# Nanobody mutants against YALI0F30899p

The target is YALI0F30899p from Yarrowia.

Target sequence: MTHHKNNNKDNHDDELYIEVYQKYLEKAQRLIDEHKVLVVALSWSDACEEIKTCLQTIKGELEPFYLELDKEEAMDRVELQKAFVEITSSNAIPSVFVKGKHIGSGEEVMELFHDKKLSEVLAKAGVELPK

Starting nanobody, numbered sequentially along the chain: QVQLVESGGGLVQAGGSLRLSCAASGFTSDIFLFAWFRRAPGKEREFVAAIANRTGITFYTDSVKGRFTISRDHAKNTVSLQMNSLRPEDTAVYYCAAKELRKKTGKKYNYWGQGTRVTVSA

A model of the two together, with the target as the first chain:
Amino acid sequence: MTHHKNNNKDNHDDELYIEVYQKYLEKAQRLIDEHKVLVVALSWSDACEEIKTCLQTIKGELEPFYLELDKEEAMDRVELQKAFVEITSSNAIPSVFVKGKHIGSGEEVMELFHDKKLSEVLAKAGVELPK
Amino acid sequence: QVQLVESGGGLVQAGGSLRLSCAASGFTSDIFLFAWFRRAPGKEREFVAAIANRTGITFYTDSVKGRFTISRDHAKNTVSLQMNSLRPEDTAVYYCAAKELRKKTGKKYNYWGQGTRVTVSA
Repeated sequence: MTHHKNNNKDNHDDELYIEVYQKYLEKAQRLIDEHKVLVVALSWSDACEEIKTCLQTIKGELEPFYLELDKEEAMDRVELQKAFVEITSSNAIPSVFVKGKHIGSGEEVMELFHDKKLSEVLAKAGVELPK
Repeated sequence: QVQLVESGGGLVQAGGSLRLSCAASGFTSDIFLFAWFRRAPGKEREFVAAIANRTGITFYTDSVKGRFTISRDHAKNTVSLQMNSLRPEDTAVYYCAAKELRKKTGKKYNYWGQGTRVTVSA
């Protein structure tokens, strides 16, 4: 229920809305491309804290950028969330990107971590890891 | 090669219906938006409808709301425009367009079809 894709469509300003939608798709893609590790997050989420802890255990200079959507201005929060859903085909948060590639939801990343496959996936995505 | 090929245009009486189709092929990265535009004689090309490829969010210009429906068939890799209650002012060449986000251009749509003609007689 976090995104009602049709409620604003009764508005006569659909041409404006598509411009906004495209702008935020482009912004989301720039954020993905500009950061070696991007985590789309919520600052109050236990799942997001779990990901922070997990990524801190990885040796190397990951320096994840945590985009905490709840800290964004209201329009940015709503429209970026729609954009990330379009890009990933998922409404899951947290959502993790590495070197421009979607690695998965928080749950999927934690599964990789517990299966001892996360470092391999990071290396395959292009992250240089010691050892 | 990215290609968009429209079909389904023709001559129809006012109040009638047509269904346009756009076959999409050759994409090397994900397309995020599909759109229909139209160009009437003596006018600039104008936006008609769009659909977000994955989420299915739709957008319509005001004059077609309630009459036209854009849809996406992922299995057939097509985008359709169902046009009902047609009016003479809907007479135009209709173009399919697509947006690919990883192409860093200043353009809102990266790919365009050649168009299909729709004529609505009074």

All structures and effects here come from a prediction model, and real binding may differ.

## 1. Positions 52, 56 and 59

The first mutant has arginine in place of Ala52, alanine in place of Gly56 and leucine in place of Phe59, all in the nanobody's CDR2. Predicted binding is far weaker, so the starting sequence remains the working design.

Before mutation, Ala52 sits against target Tyr21, Phe59 covers target Asp14, Tyr17, Ile18 and Tyr21, and Gly56 has no lasting contact. The mutant cannot be placed reliably. Arginine may crowd a tight space and leucine may cover too little helix, but their effects cannot be separated.

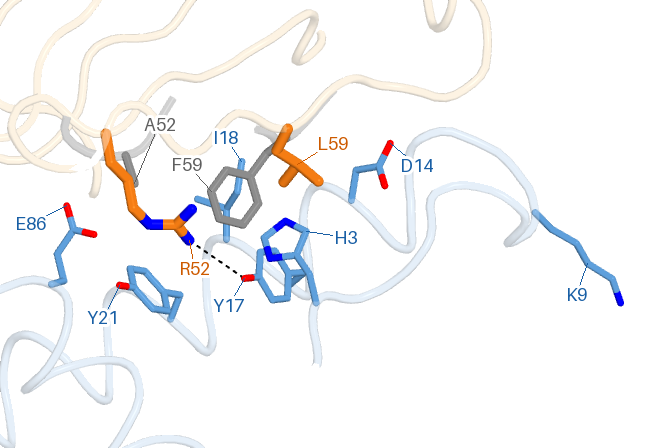
Leucine in place of Phe59 and arginine in place of Ala52, with old side chains gray, new ones orange and target residues, including Tyr17, Ile18 and Tyr21, blue. Each close-up shows one of several predicted models, with close polar atoms joined by dashes; the text counts only contacts that most of the models share.

## 2. Positions 54, 58 and 102

With histidine in place of Arg54, tyrosine in place of Thr58 and histidine in place of Arg102, predicted binding is about the same. The mutations are not kept.

In CDR2, His54 retains the backbone hydrogen bond and packing with target Glu86 but loses arginine's bonds to the target backbone. Tyr58 stays peripheral. In CDR3, His102 only grazes target Gln29, where arginine rested, while Lys99 gains packing. Neither arginine appears essential.

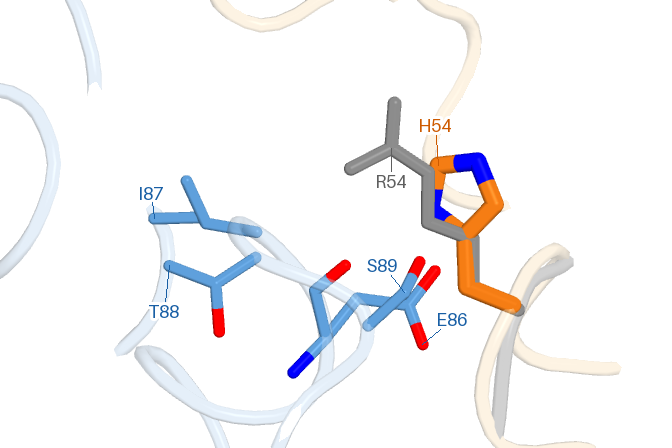
Histidine in place of Arg54, with target Glu86, Ile87, Thr88 and Ser89.

## 3. Position 58

Glycine in place of Thr58 weakens predicted binding and is set aside.

Threonine only brushes target Asp14, so little direct contact disappears. However, neighbouring Ile57 leaves target Tyr21, and Arg54 loses its bond to the backbone of target Glu86. Flexible glycine may loosen the CDR2 strand that positions them.

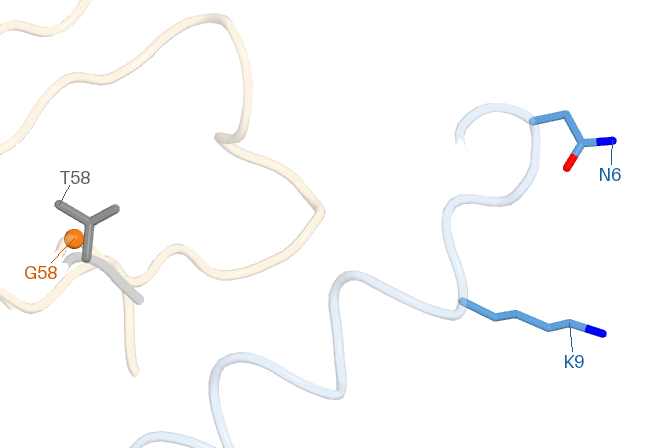
Glycine in place of Thr58, with target Asn6 and Lys9.

## 4. Position 104

Serine in place of Lys104 leaves predicted binding essentially unchanged, and the working design keeps lysine.

Neither residue holds a steady target contact from this CDR3 position, which probably explains why removing the charge matters little.

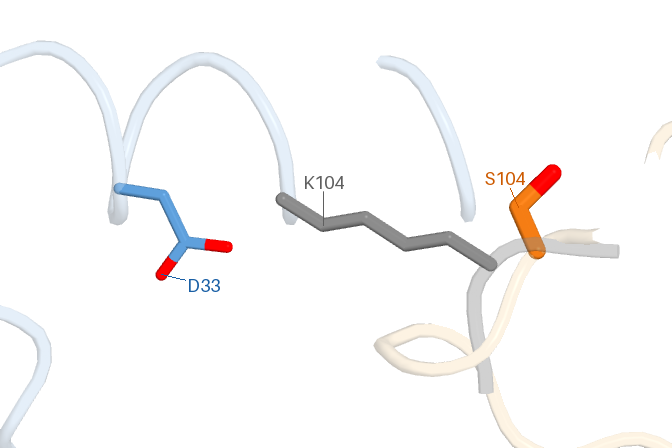
Serine in place of Lys104, with target Asp33.

## 5. Position 100

This mutant carries aspartate in place of Glu100 in CDR3. Predicted binding is stronger, and it becomes the working design.

Glutamate has no stable target partner, and aspartate scarcely reaches target Gln22. The nanobody shifts, however: Ile31 meets target Glu86, Ile57 meets target Lys82, and Arg54 hydrogen-bonds to target Ser89, while Phe32 and Leu33 give up some packing. With the same charge on a shorter side chain, aspartate may act through loop shape.

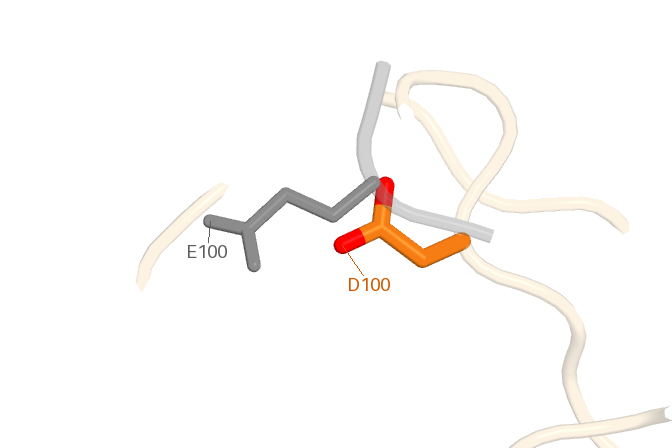
Aspartate in place of Glu100, with no target residue near enough to show.

## 6. Positions 59, 105 and 106

Leucine in place of Phe59, serine in place of Thr105 and leucine in place of Gly106 together give much weaker predicted binding. None is carried forward.

In the working design, Phe59 spans four target helix residues. In CDR3, Thr105 lies against target Glu19 and hydrogen-bonds to target Glu26, while Gly106 skims target Gln22. The mutant has no trustworthy pose, so lost aromatic packing and a disturbed CDR3 both remain possible causes.

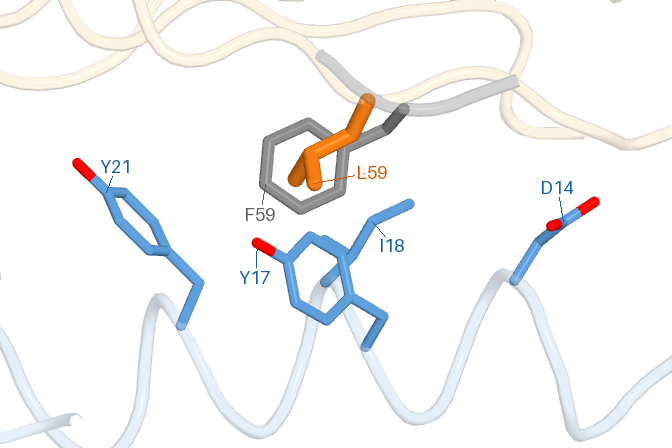
Leucine in place of Phe59, with target Asp14, Tyr17, Ile18 and Tyr21.

## 7. Positions 31, 33 and 105

Next come glutamate in place of Ile31, phenylalanine in place of Leu33 and leucine in place of Thr105. Predicted binding is far weaker, and the working design stands.

In CDR1, Ile31 normally touches target Glu86, and Leu33 touches target Ile18. The mutant's placement is uncertain, but each mutation has a plausible cost. Glutamate brings like charges together, phenylalanine adds bulk, and leucine lacks threonine's hydroxyl for bonding to target Glu26.

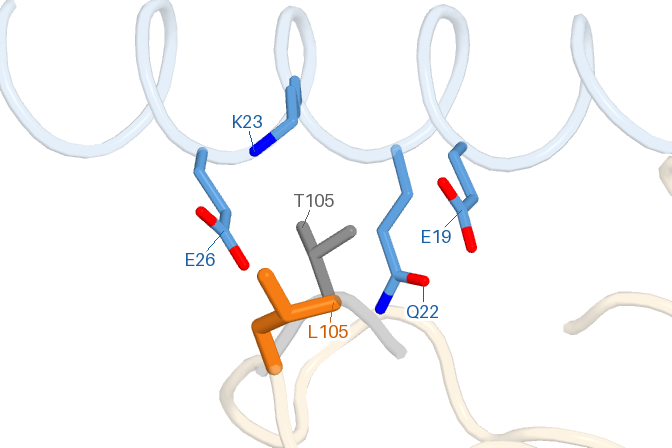
Leucine in place of Thr105, laid onto the earlier design's pose, with target Glu19, Gln22, Lys23 and Glu26.

## 8. Positions 33, 57 and 59

Combining phenylalanine in place of Leu33, valine in place of Ile57 and tyrosine in place of Phe59 makes predicted binding much weaker. The mutant is dropped.

All three original residues lie against target Ile18 or Tyr21. Although the mutations are conservative, no dependable pose emerges. Reshaping several side chains on one patch may spoil the fit, but none can be blamed individually.

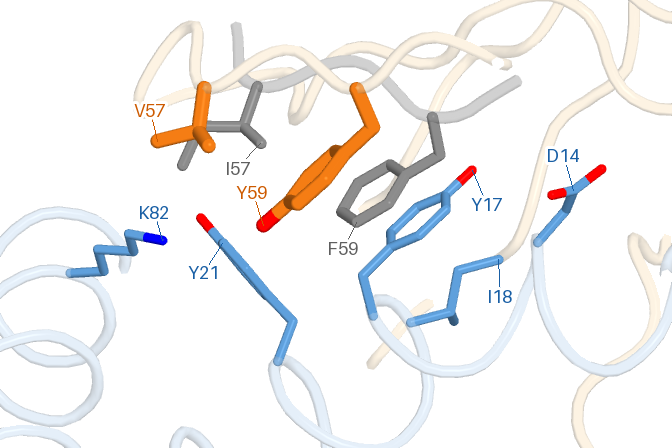
Tyrosine in place of Phe59 and valine in place of Ile57, with target Tyr17, Ile18, Tyr21 and Lys82.

## 9. Positions 31, 57 and 59

This mutant has methionine in place of Ile31, valine in place of Ile57 and serine in place of Phe59. Its predicted binding is far weaker, so it is not kept.

Met31 preserves the contact with target Glu86, and Val57 trades target Lys82 for target Tyr17. Ser59 keeps only target Tyr17 of phenylalanine's four partners. In the framework, Phe47 leaves target Ile18 and Tyr60 loses its backbone bond to target Asp14. The missing ring is a likely contributor, though not isolated here.

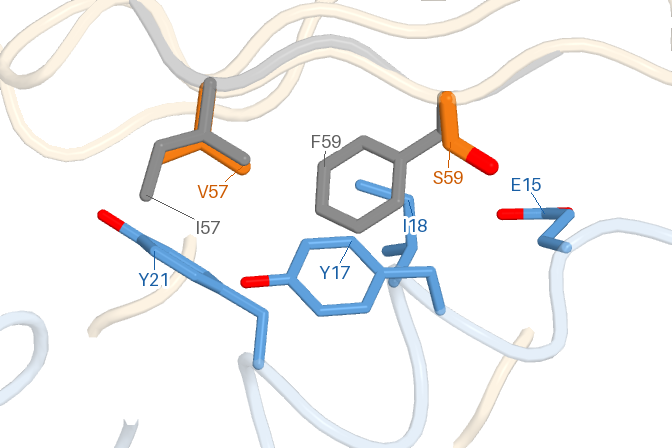
Serine in place of Phe59 and valine in place of Ile57, with the old binder laid onto the new pose beside target Tyr17, Ile18 and Tyr21.

## 10. Position 103

Arginine in place of Lys103 makes no appreciable difference to predicted binding, and lysine stays.

Both residues hydrogen-bond to target Gln22 through the CDR3 backbone, which exchanging two positive side chains need not disturb.

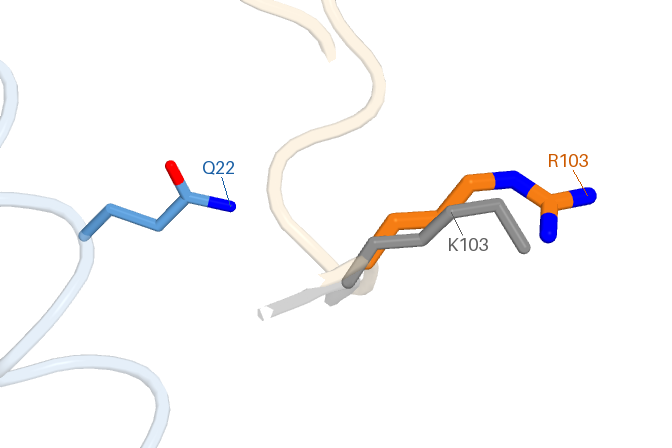
Arginine in place of Lys103, with target Gln22.

## 11. Position 31

With histidine in place of Ile31, predicted binding is stronger. The working design takes this mutation alongside Asp100.

Isoleucine simply rests against target Glu86, whereas histidine hydrogen-bonds to it, plausibly a better match for a carboxylate. Other changes may also matter: Lys107 gains a salt bridge to target Glu19, while Thr55 loses a hydrogen bond to target Glu86.

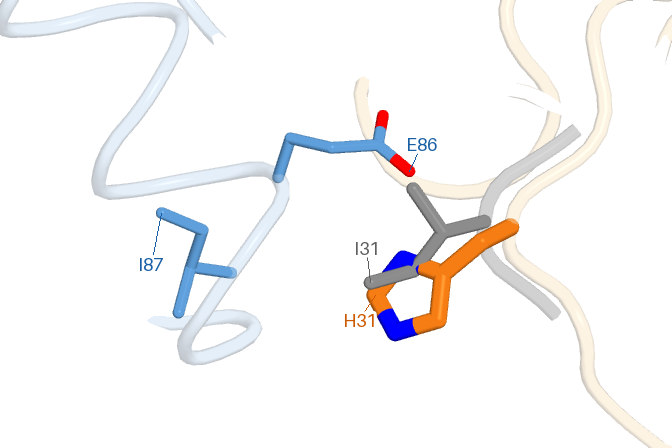
Histidine in place of Ile31, with target Glu86 and Ile87.

## 12. Position 59

Lysine in place of Phe59 greatly weakens predicted binding, and phenylalanine is retained.

Of the ring's four partners, lysine contacts only target Tyr17. The pose moves, Phe47 leaves target Glu15 and Ile18, and Tyr60 loses its backbone bond to target Asp14. This single mutation suggests that a flexible, charged chain cannot replace a broad hydrophobic face here.

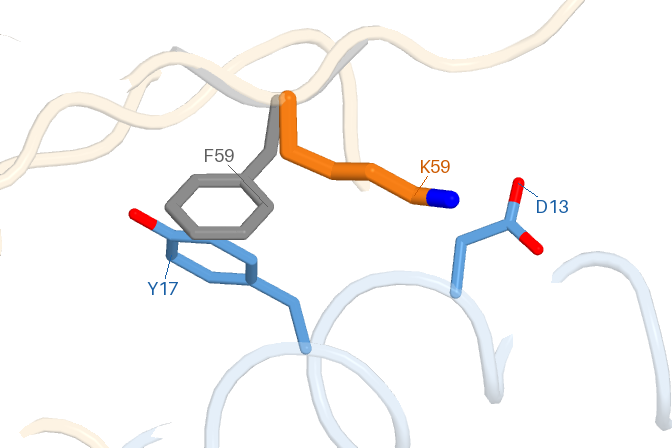
Lysine in place of Phe59, with the old binder laid onto the new pose beside target Asp13 and Tyr17.

## 13. Position 109

The mutation is phenylalanine in place of Tyr109 in CDR3. Predicted binding comes out far weaker, so tyrosine stays.

Phenylalanine settles against target Ile18, which tyrosine only grazes. Meanwhile, target Asp14 gains contact with nanobody Phe47 but loses its packing with Phe59 and backbone bonding with Tyr60. The hydroxyl may help maintain the wider arrangement, though the local contacts do not explain so large a loss.

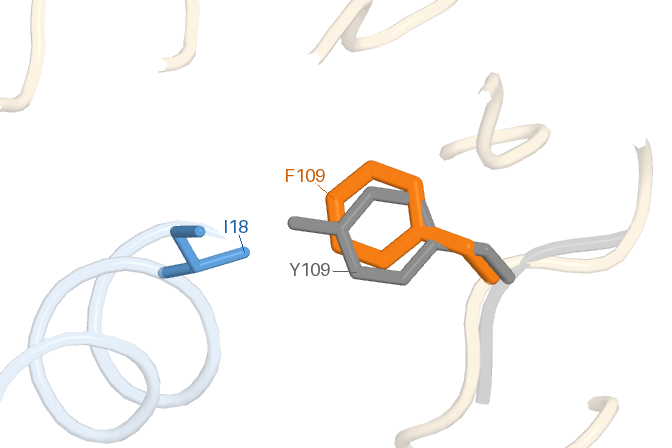
Phenylalanine in place of Tyr109, with the old binder laid onto the new pose beside target Ile18.

## 14. Positions 31, 55 and 104

Isoleucine in place of His31, alanine in place of Thr55 and serine in place of Lys104 yield stronger predicted binding. All three enter the working design.

Ile31 gives up histidine's hydrogen bond. Ala55 loses threonine's contacts with target Tyr21 and Val85, but stays against target Glu86 and bonds to it through the backbone. Ser104 remains marginal. Phe32 gains packing on target Tyr21, Gln22 and Leu25, which may outweigh the lost bonds. Serine alone was neutral earlier and histidine outperformed isoleucine, so Ala55 is a candidate, but the gain can be credited only to the combination.

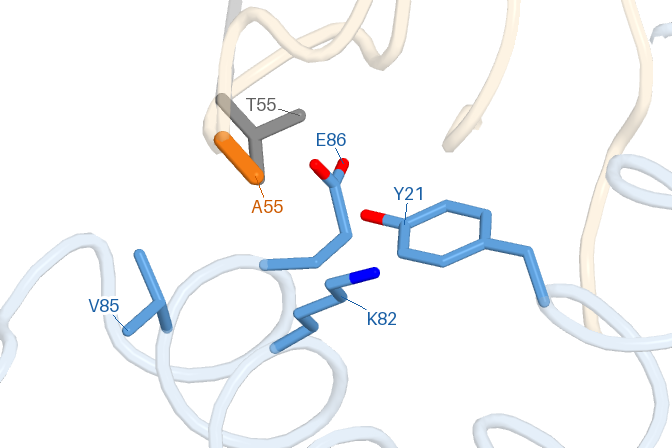
Alanine in place of Thr55, with target Tyr21, Lys82, Val85 and Glu86.

## 15. Position 59

For isoleucine in place of Phe59, predicted binding is weaker, and the working design is unchanged.

Isoleucine keeps target Asp14, Tyr17 and Ile18 but misses target Tyr21, as does its neighbour Ile57 now. Tyr60 loses its backbone bond to target Asp14. A branched hydrophobic residue seems to replace only part of the ring's support.

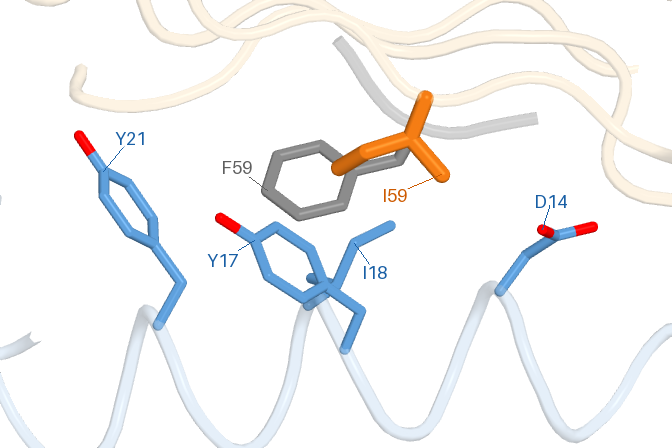
Isoleucine in place of Phe59, with target Asp14, Tyr17, Ile18 and Tyr21.

## 16. Positions 54, 59 and 104

This mutant combines glutamine in place of Arg54, tyrosine in place of Phe59 and aspartate in place of Ser104. Predicted binding holds about level, and the mutant is not adopted.

Gln54 loses the salt bridge to target Glu86, keeps its own backbone bond there and adds a hydrogen bond to target Ser89. Asp104, like serine, only brushes target Gln22. Tyr59 keeps the same three partners as isoleucine did, so aromatic shape may matter more than contact with target Tyr21 itself. Its tolerance here also suggests that tyrosine alone does not explain mutant 8.

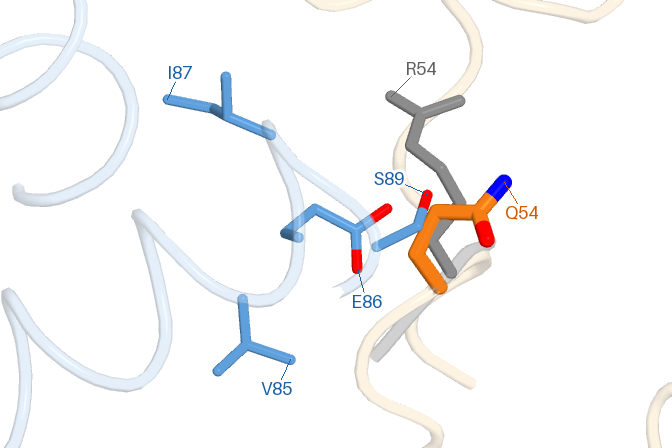
Glutamine in place of Arg54, with target Val85, Glu86, Ile87 and Ser89.

## 17. Position 55

Arginine in place of Ala55 makes predicted binding far weaker and is discarded.

Alanine fits against target Glu86 and bonds to it through the backbone. With arginine, the complex cannot be modelled with confidence. The long side chain probably lacks room, despite its complementary charge.

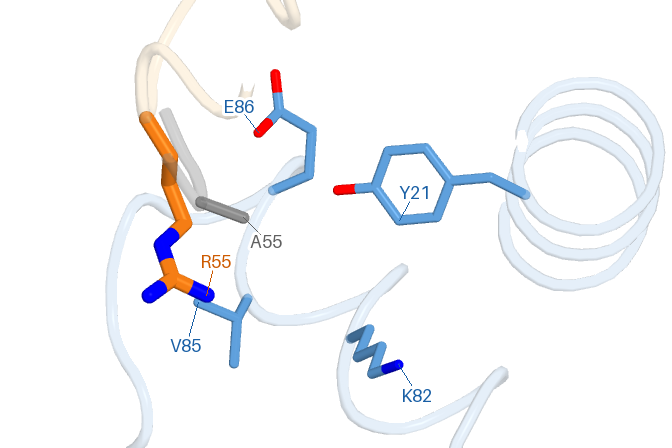
Arginine in place of Ala55, with target Tyr21, Lys82, Val85 and Glu86.

## The final design

Mutant 14 is the best overall, with a confidently modelled interface and far stronger predicted binding than the start. It differs from the starting nanobody at Ala55, Asp100 and Ser104.

Final sequence: QVQLVESGGGLVQAGGSLRLSCAASGFTSDIFLFAWFRRAPGKEREFVAAIANRAGITFYTDSVKGRFTISRDHAKNTVSLQMNSLRPEDTAVYYCAAKDLRKSTGKKYNYWGQGTRVTVSA

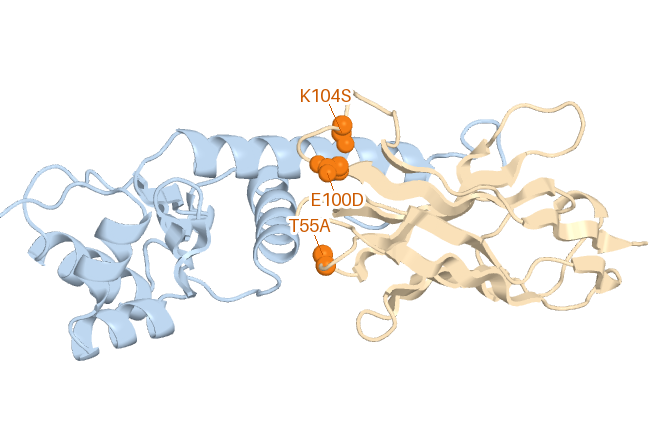
The final complex, with the target pale blue, the nanobody pale orange and side chains that differ from the start as orange spheres.

## What this target wants from a binder

The predictions favor hydrophobic cover for the target helix bearing Tyr17, Ile18, Tyr21 and Leu25, supplied by nanobody Phe32, Leu33, Phe47, Ala52, Ile57, Phe59 and Leu101. Position 59 does best with an aromatic ring, preferably phenylalanine, with tyrosine tolerated in one combination.

Target Glu86 is held by backbone bonds from nanobody positions 54 and 55. Position 54 accepts several polar residues, while 55 appears to need a small one. Around the core, nanobody Lys65, Arg102 and Lys107 form modelled salt bridges with target Asp14, Asp33 and Glu19, respectively. Positions 103 and 104 tolerate the changes tried.

The predictions also favor Thr58, Asp100 and Tyr109 in the nanobody, despite their scant direct contact. They argue against non-aromatic residues at 59, arginine at 55, glycine at 58, removing the hydroxyl at 109, and reshaping several core side chains at once.